Client: The target is an EthD domain-containing protein from Cohaesibacter gelatinilyticus: MSSAIFFHTSLDVKELEKRLKQIEAKHPELFEIYFQIDPPLASDRETKEVMLEQGFDFDTVSFFMADLRNEHDVAEQDGADMMKREFSDVEFIALFDNETIM

The starting nanobody, numbered sequentially, is: QVQLVESGGGLVQAGGSLRLSCVVSGSVLYIKEMGWYRQAPGKQRELVAAIRRGGRTKYVDSVKGRFTISKDNAKKTVYLQMNSLKPEDTADYFCNLWAYPRGRIDVWGQGTQVTVSS

The two are predicted to dock like this:
């Protein structure tokens, strides 16, 4: 059983891809030690509806999933906090297992 | 609540074909993997086929070339096309879901029986 963090953003997919490449250059440990990061995807209608129903105060445009790298002894919250800092200029939310705000 | 509804099982002659369907109902946002498992009397449940969100598939060796797993994301449905059926394929077939929020291991269908007569 594997947990993941879902990072939802107000960026479009192309902007998110560019940002992630910049983040990888600046903080390679996020990709090598904390997470295995999947390519970004555009948020579908159902995802937007559920995020609104749960009271999140933005319209998610894109997201990426980050699988936890269990072979390293690191706190996933630390990795999520680093990601939040790299997206401080846009709307951004980290959800553990696409469910719980981190 | 997430529910899985299987259909398509039945009695078929060796060499025949069946198509199983599994429909996911309920609020499921991100499906990472869907799969088919089977269990014959006196045996452990085994993976038959699985399909990942990106389309990558995997099969148990005994069904390669004969079974094809596919999905329809719009209908939240996974299919198992079973061709060239053999008596050893006789089993209860179960659909399984790995999703976020969690809808994996504890979310199984009731199963559908496939019986292949010689």
């Amino acid at each position: 059983m594997s947990s993941a963090i879902f990072f939802h953003t107000s960026l479009d997919v192309k902007e998110l891809e560019k940002r992630l490449k910049q983040i990888e250059a600046k903080h390679p440990e996020l990709f090598e030690i904390y997470f295995q990061i999947d390519p970004p995807l555009a948020s579908d209608r159902e995802t937007k509806e559920v995020m609104l129903e749960q009271g999140f105060d933005f319209d998610t445009v894109s997201f990426f999933m980050a699988d936890l790298r269990n072979e390293h002894d690191v706190a996933e919250q630390d990795g999520a906090d680093m990601m939040k800092r790299e997206f401080s200029d846009v709307e951004f939310i980290a959800l553990f297992d696409n469910e719980t705000i981190m | 609540q997430v529910q899985l509804v299987e259909s398509g099982g039945g009695l078929v002659q060796a060499g025949g074909s069946l198509r199983l369907s599994c429909v996911v109902s309920g609020s499921v946002l991100y499906i990472k993997e869907m799969g088919w498992y089977r269990q014959a009397p006196g045996k452990q449940r085994e993976l038959v086929a699985a399909i990942r969100r990106g389309g990558r598939t995997k099969y148990v060796d005994s069904v390669k070339g004969r079974f094809t797993i596919s999905k329809d994301n719009a209908k939240k449905t996974v299919y198992l096309q079973m061709n060239s059926l053999k008596p050893e394929d006789t089993a209860d077939y179960f659909c399984n879901l790995w999703a976020y929020p969690r809808g994996r291991i504890d979310v199984w269908g009731q199963g559908t029986q496939v019986t292949v007569s010689s």

Consultant: Every structure and outcome here is computed, with nothing measured in a lab.

Client: Does Y30G+Y100V improve complementarity with the target?

Consultant: No, predicted binding worsens. In the parent, CDR1's Y30 rests on target F6, F63 and M65, while CDR3's Y100 contacts target S2, S3, A4, F6 and D97. The variant has no reliable pose, perhaps because smaller side chains leave this partly hydrophobic surface uncovered.

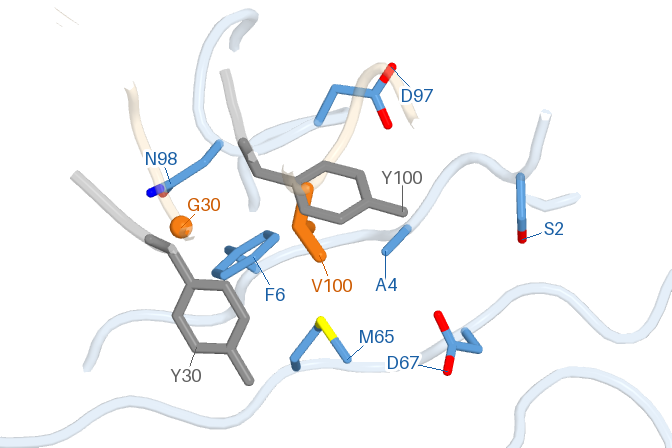
Y30G+Y100V overlaid on the parent's pose near target F6, M65 and D97, with old side chains gray, new ones orange and target residues blue. Each close-up shows one of several predicted models, with close polar atoms joined by dashes; some don't hold up in repeat predictions, and the text doesn't count them.

Client: Y30W+P101H would impair recognition. True?

Consultant: True, modelled recognition suffers. Y30 gives way to a bulkier ring, and CDR3's P101, which lies against target E99, becomes polar. With no trustworthy pose, neither substitution can be singled out.

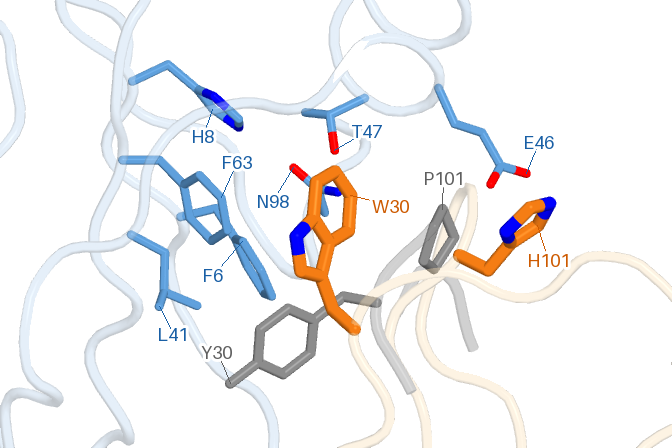
Y30W+P101H near target F6, F63 and N98.

Client: Does Y30I+R102H give the target a stronger partner?

Consultant: No, a far weaker one is predicted, without a dependable pose. CDR3's R102 hydrogen-bonds to target S3 and forms a salt bridge with target D97. Histidine is shorter and mostly uncharged, and isoleucine lacks Y30's flat ring, so both may contribute.

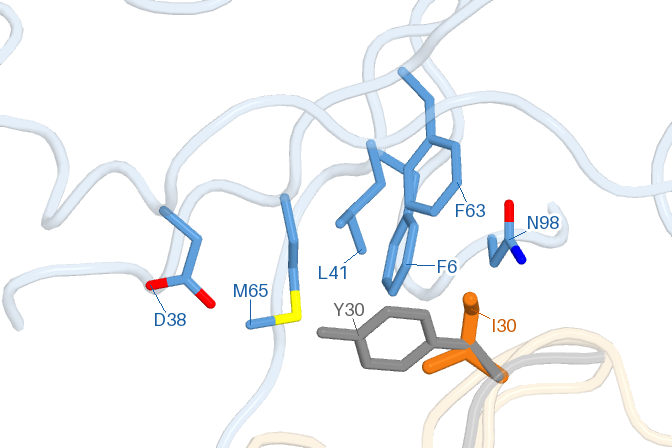
Y30I overlaid on the parent's pose near target F6, F63 and M65.

Client: Does L29F+R102H improve the fit?

Consultant: No, computed binding worsens, and the pose is uncertain. CDR1's L29 sits against the target helix at E46 and V50. Phenylalanine might crowd that spot, but losing R102's charge could equally be responsible.

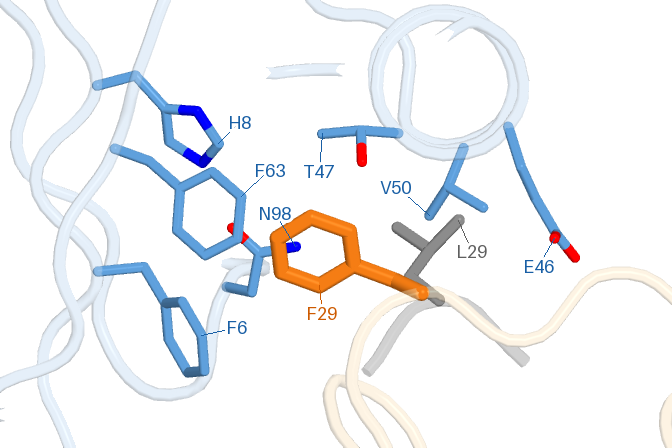
L29F near target E46, T47 and V50.

Client: P101K would impair recognition. True?

Consultant: Not true; predicted recognition improves, making this the new parent. Leaving target E99, position 101 now forms a salt bridge with target E46, touches V50 and hydrogen-bonds through its backbone to N98. Replacing proline frees a backbone NH, which may help. Binder Y30 also gains a hydrogen bond to target D38, although binder K76 loses its salt bridge to target E46.

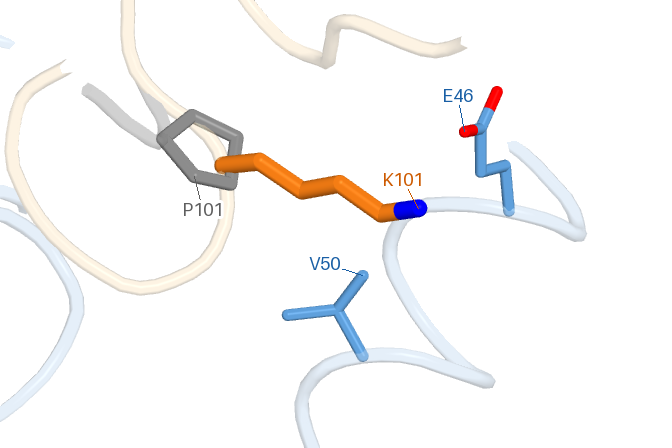
P101K near target E46 and V50, with the old binder overlaid on the new pose.

Client: Does V28N+R104S make a stronger partner?

Consultant: No, a much weaker one is expected. CDR1's V28 only grazes target E46, and CDR3's R104 hydrogen-bonds to the backbone of target S2. Neither replacement keeps a stable contact, the pose shifts, and binder S27 and L29 lose contacts with the target helix.

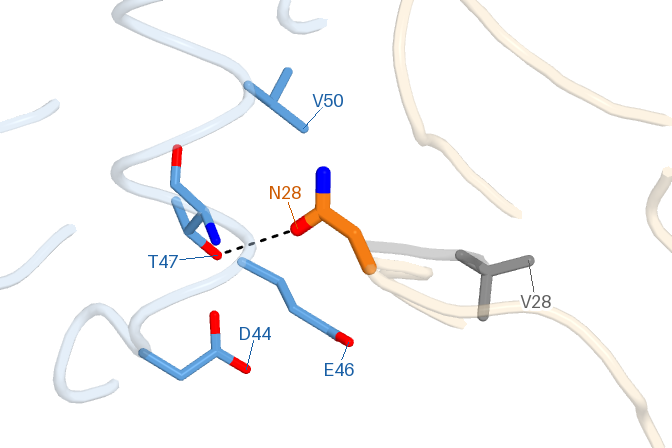
V28N near target E46, T47 and V50, with the old binder overlaid on the new pose.

Client: Does K101Y+R104T improve complementarity?

Consultant: No, predicted binding worsens. Y101 keeps the contacts with target V50 and N98 but loses the E46 salt bridge. T104 hydrogen-bonds to target D97 instead of S2. Removing two positive charges near an acidic surface may be the cost.

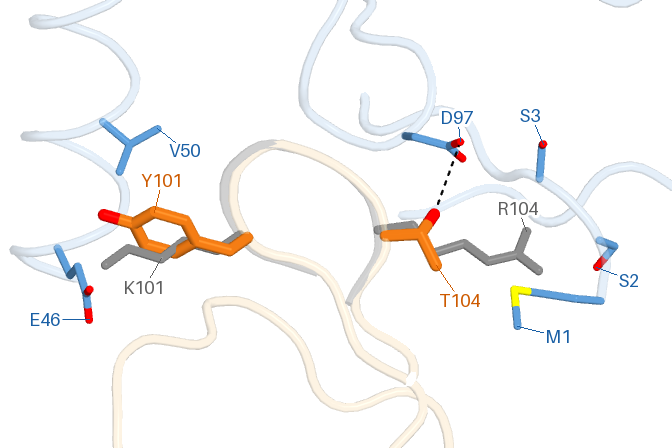
K101Y+R104T near target S2, E46, V50 and D97.

Client: K32N+R102L would impair recognition. True?

Consultant: True, modelled recognition falls sharply, and no convincing pose emerges. In the parent, CDR1's K32 forms salt bridges with target D38 and D67 and touches M65, while R102 lies against target V50 and Q54. Asparagine cannot replace those salt bridges, though leucine may share the blame.

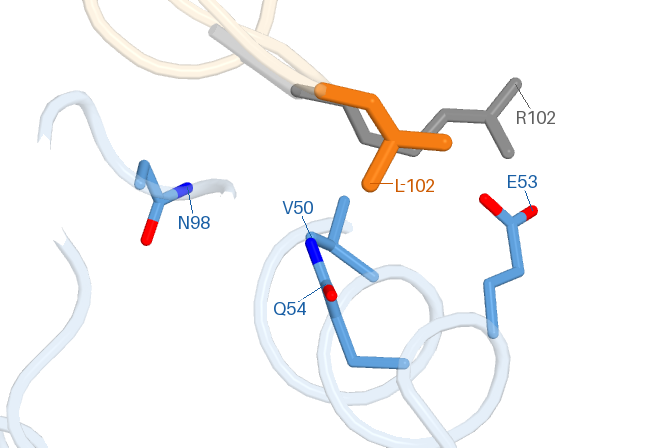
R102L near target V50, E53 and Q54.

Client: Does Y100I+R102K make a stronger partner?

Consultant: No, a far weaker one is predicted, with an unresolved pose. Isoleucine removes the ring covering target A4, F6 and D97, while lysine keeps R102's charge but loses its broad, flat tip. Preserving hydrophobicity and charge is apparently not enough.

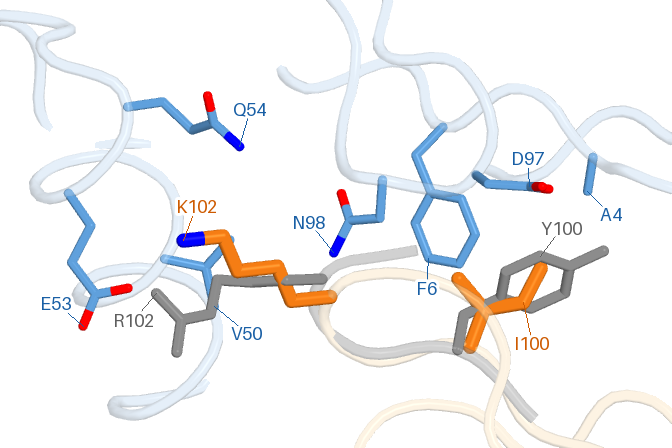
Y100I+R102K near target A4, F6, V50 and Q54.

Client: Does Y100F+K101A improve the fit?

Consultant: Yes, computed binding improves, and both substitutions carry forward. F100 keeps target A4, F6 and D97 and adds M1. A101 gives up the salt bridge to target E46 but retains the backbone bond to N98, suggesting that lysine's charge is dispensable. Binder L29 also gains hydrophobic contact with target F6 and F63. Neither substitution can take sole credit.

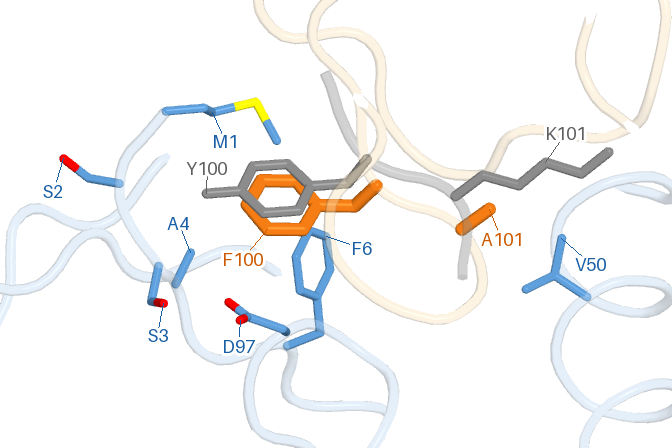
Y100F+K101A near target M1, F6, V50 and D97.

Client: V28M+R104F would impair recognition. True?

Consultant: True, predicted recognition drops steeply, leaving no credible pose. The parent's R104 lies against target M1, hydrogen-bonds to its backbone and forms a salt bridge with D97. Phenylalanine can make neither polar interaction. V28 only brushes target E46 and V50, but its larger replacement could also interfere.

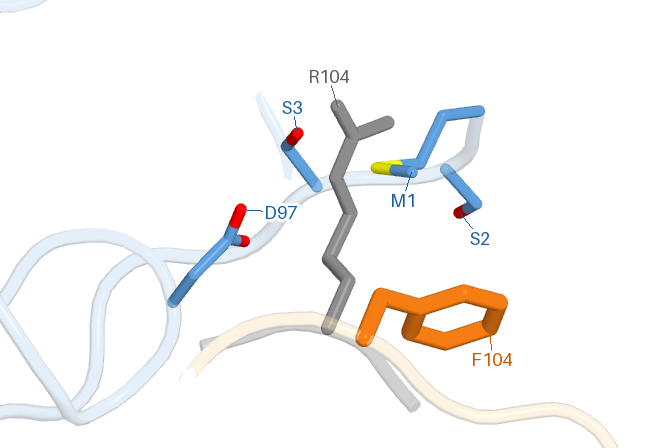
R104F near target M1, S2 and D97.

Client: Does R104K make a stronger partner?

Consultant: No, an equivalent one is predicted, so R104 stays. Lysine keeps the backbone bond to target M1 and still touches M1 and D97, trading the salt bridge for a hydrogen bond to target S3. A long, positive hydrogen-bond donor seems sufficient.

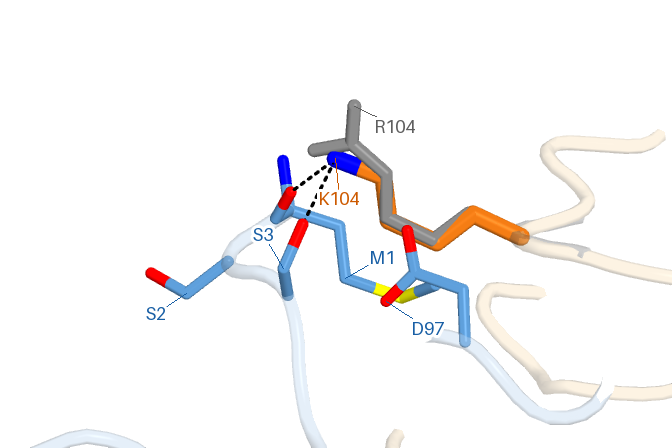
R104K near target M1, S3 and D97.

Client: Does K32R improve complementarity?

Consultant: No, modelled binding is essentially unchanged, and the parent keeps K32. Arginine preserves the salt bridge to target D67 while leaning on M1 instead of M65, apparently an even trade.

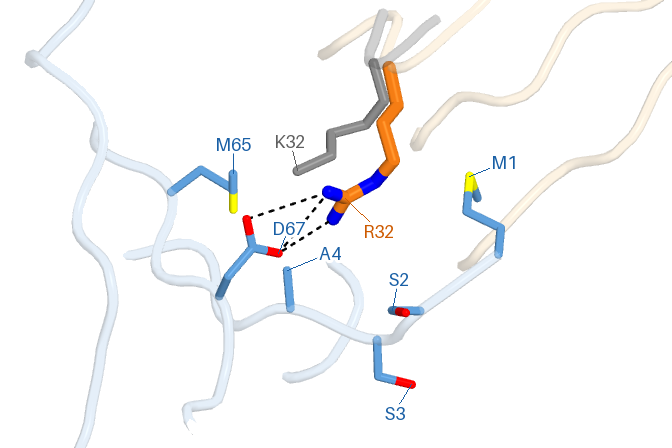
K32R near target M1, M65 and D67.

Client: K32R+I105L would impair recognition. True?

Consultant: Not true; predicted recognition improves, and this becomes the parent. R32 again touches target M1 and pairs with D67. Since K32R alone is neutral, CDR3's I105L appears to make the difference, at least alongside R32. The contacts don't explain why: both isoleucine and leucine merely skim target M1, and binder Y30 loses contact with target F63.

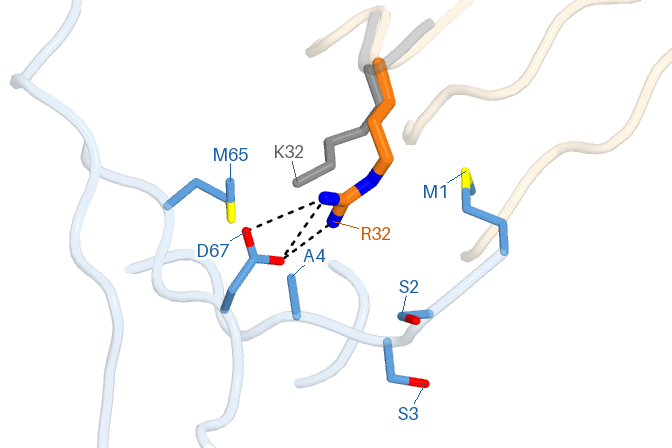
K32R near target M1, M65 and D67.

Client: Does Y30G+F100Y make a stronger partner?

Consultant: No, a much weaker one is expected, with no reliable pose. Glycine removes Y30's contacts with target F6, L41 and M65 and its hydrogen bond to D38. Earlier parents accommodate tyrosine at 100, beside target F6, so Y30G is the likelier cause, though it is not isolated.

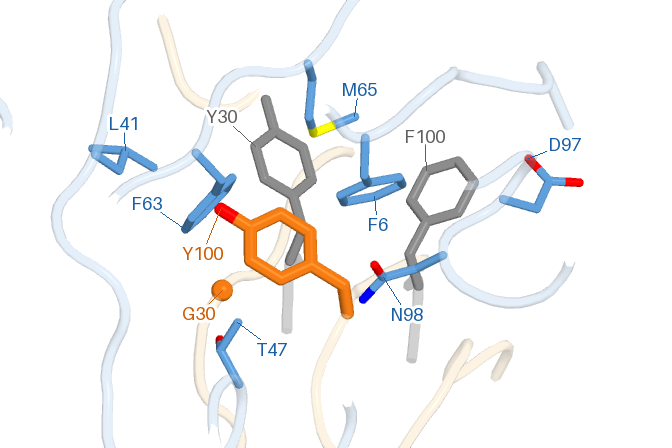
Y30G+F100Y near target F6, L41, M65 and D97.

Client: Does S27H improve the fit?

Consultant: No, predicted binding worsens. CDR1's S27 hydrogen-bonds to target E49, whereas histidine bonds to T47 and presses against E46, T47 and V50. Meanwhile, binder V28 and K76 lose contacts with target E46, and binder A101 with target V50. The larger ring may be displacing its neighbours.

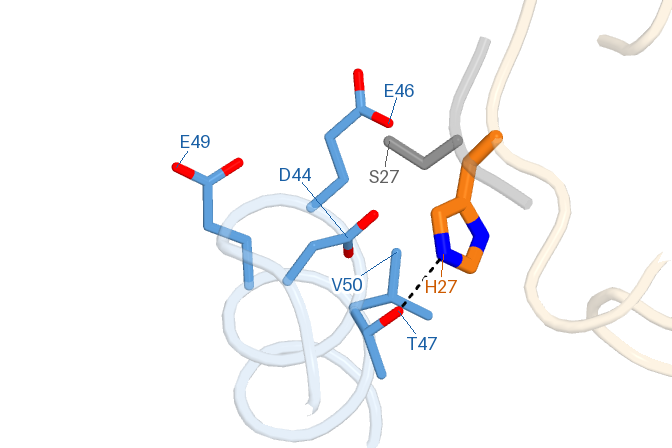
S27H near target E46, T47, E49 and V50.

Client: R32A would impair recognition. True?

Consultant: True, modelled recognition is severely impaired. Alanine loses the salt bridge to target D67 and the contact with M1, only grazing F6 in a different pose. Since lysine and arginine both serve here, a long, positive side chain probably anchors the binder.

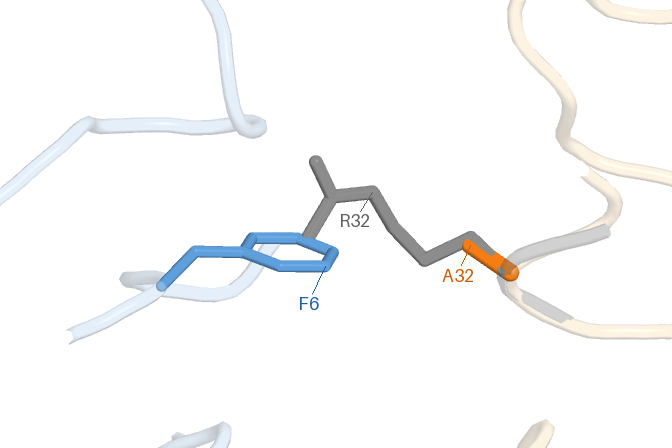
R32A near target F6, with the old binder overlaid on the new pose.

Client: Which design is best overall?

Consultant: The one carrying K32R+Y100F+P101A+I105L, predicted to bind far better than the start, with a confidently modelled interface: QVQLVESGGGLVQAGGSLRLSCVVSGSVLYIREMGWYRQAPGKQRELVAAIRRGGRTKYVDSVKGRFTISKDNAKKTVYLQMNSLKPEDTADYFCNLWAFARGRLDVWGQGTQVTVSS

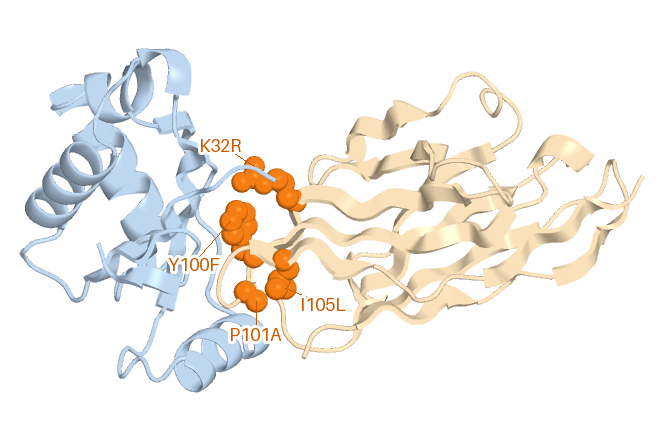
The final complex, with the target pale blue, the binder pale orange and side chains that differ from the start as orange spheres.

Client: What does this target want from a binder?

Consultant: The predictions favor hydrophobic cover around target F6, supplied by binder L29, Y30 and F100, with Y30's hydroxyl available to target D38. Around that centre, they favor long, positive side chains: lysine or arginine at binder 32 for target D67, either at 104 for target M1 and D97, and arginine at 102, which ends up paired with target E99. Alanine suffices at binder 101, whose backbone bonds to target N98. Serine is preferred to histidine at 27, and leucine at 105 appears helpful for unclear reasons.

They disfavor removing the charge at binder 32, adding bulk at 27, losing the aromatic rings at 30 and 100, and neutralizing 102 or 104. Only the first two warnings rest on single substitutions, so the others are less certain.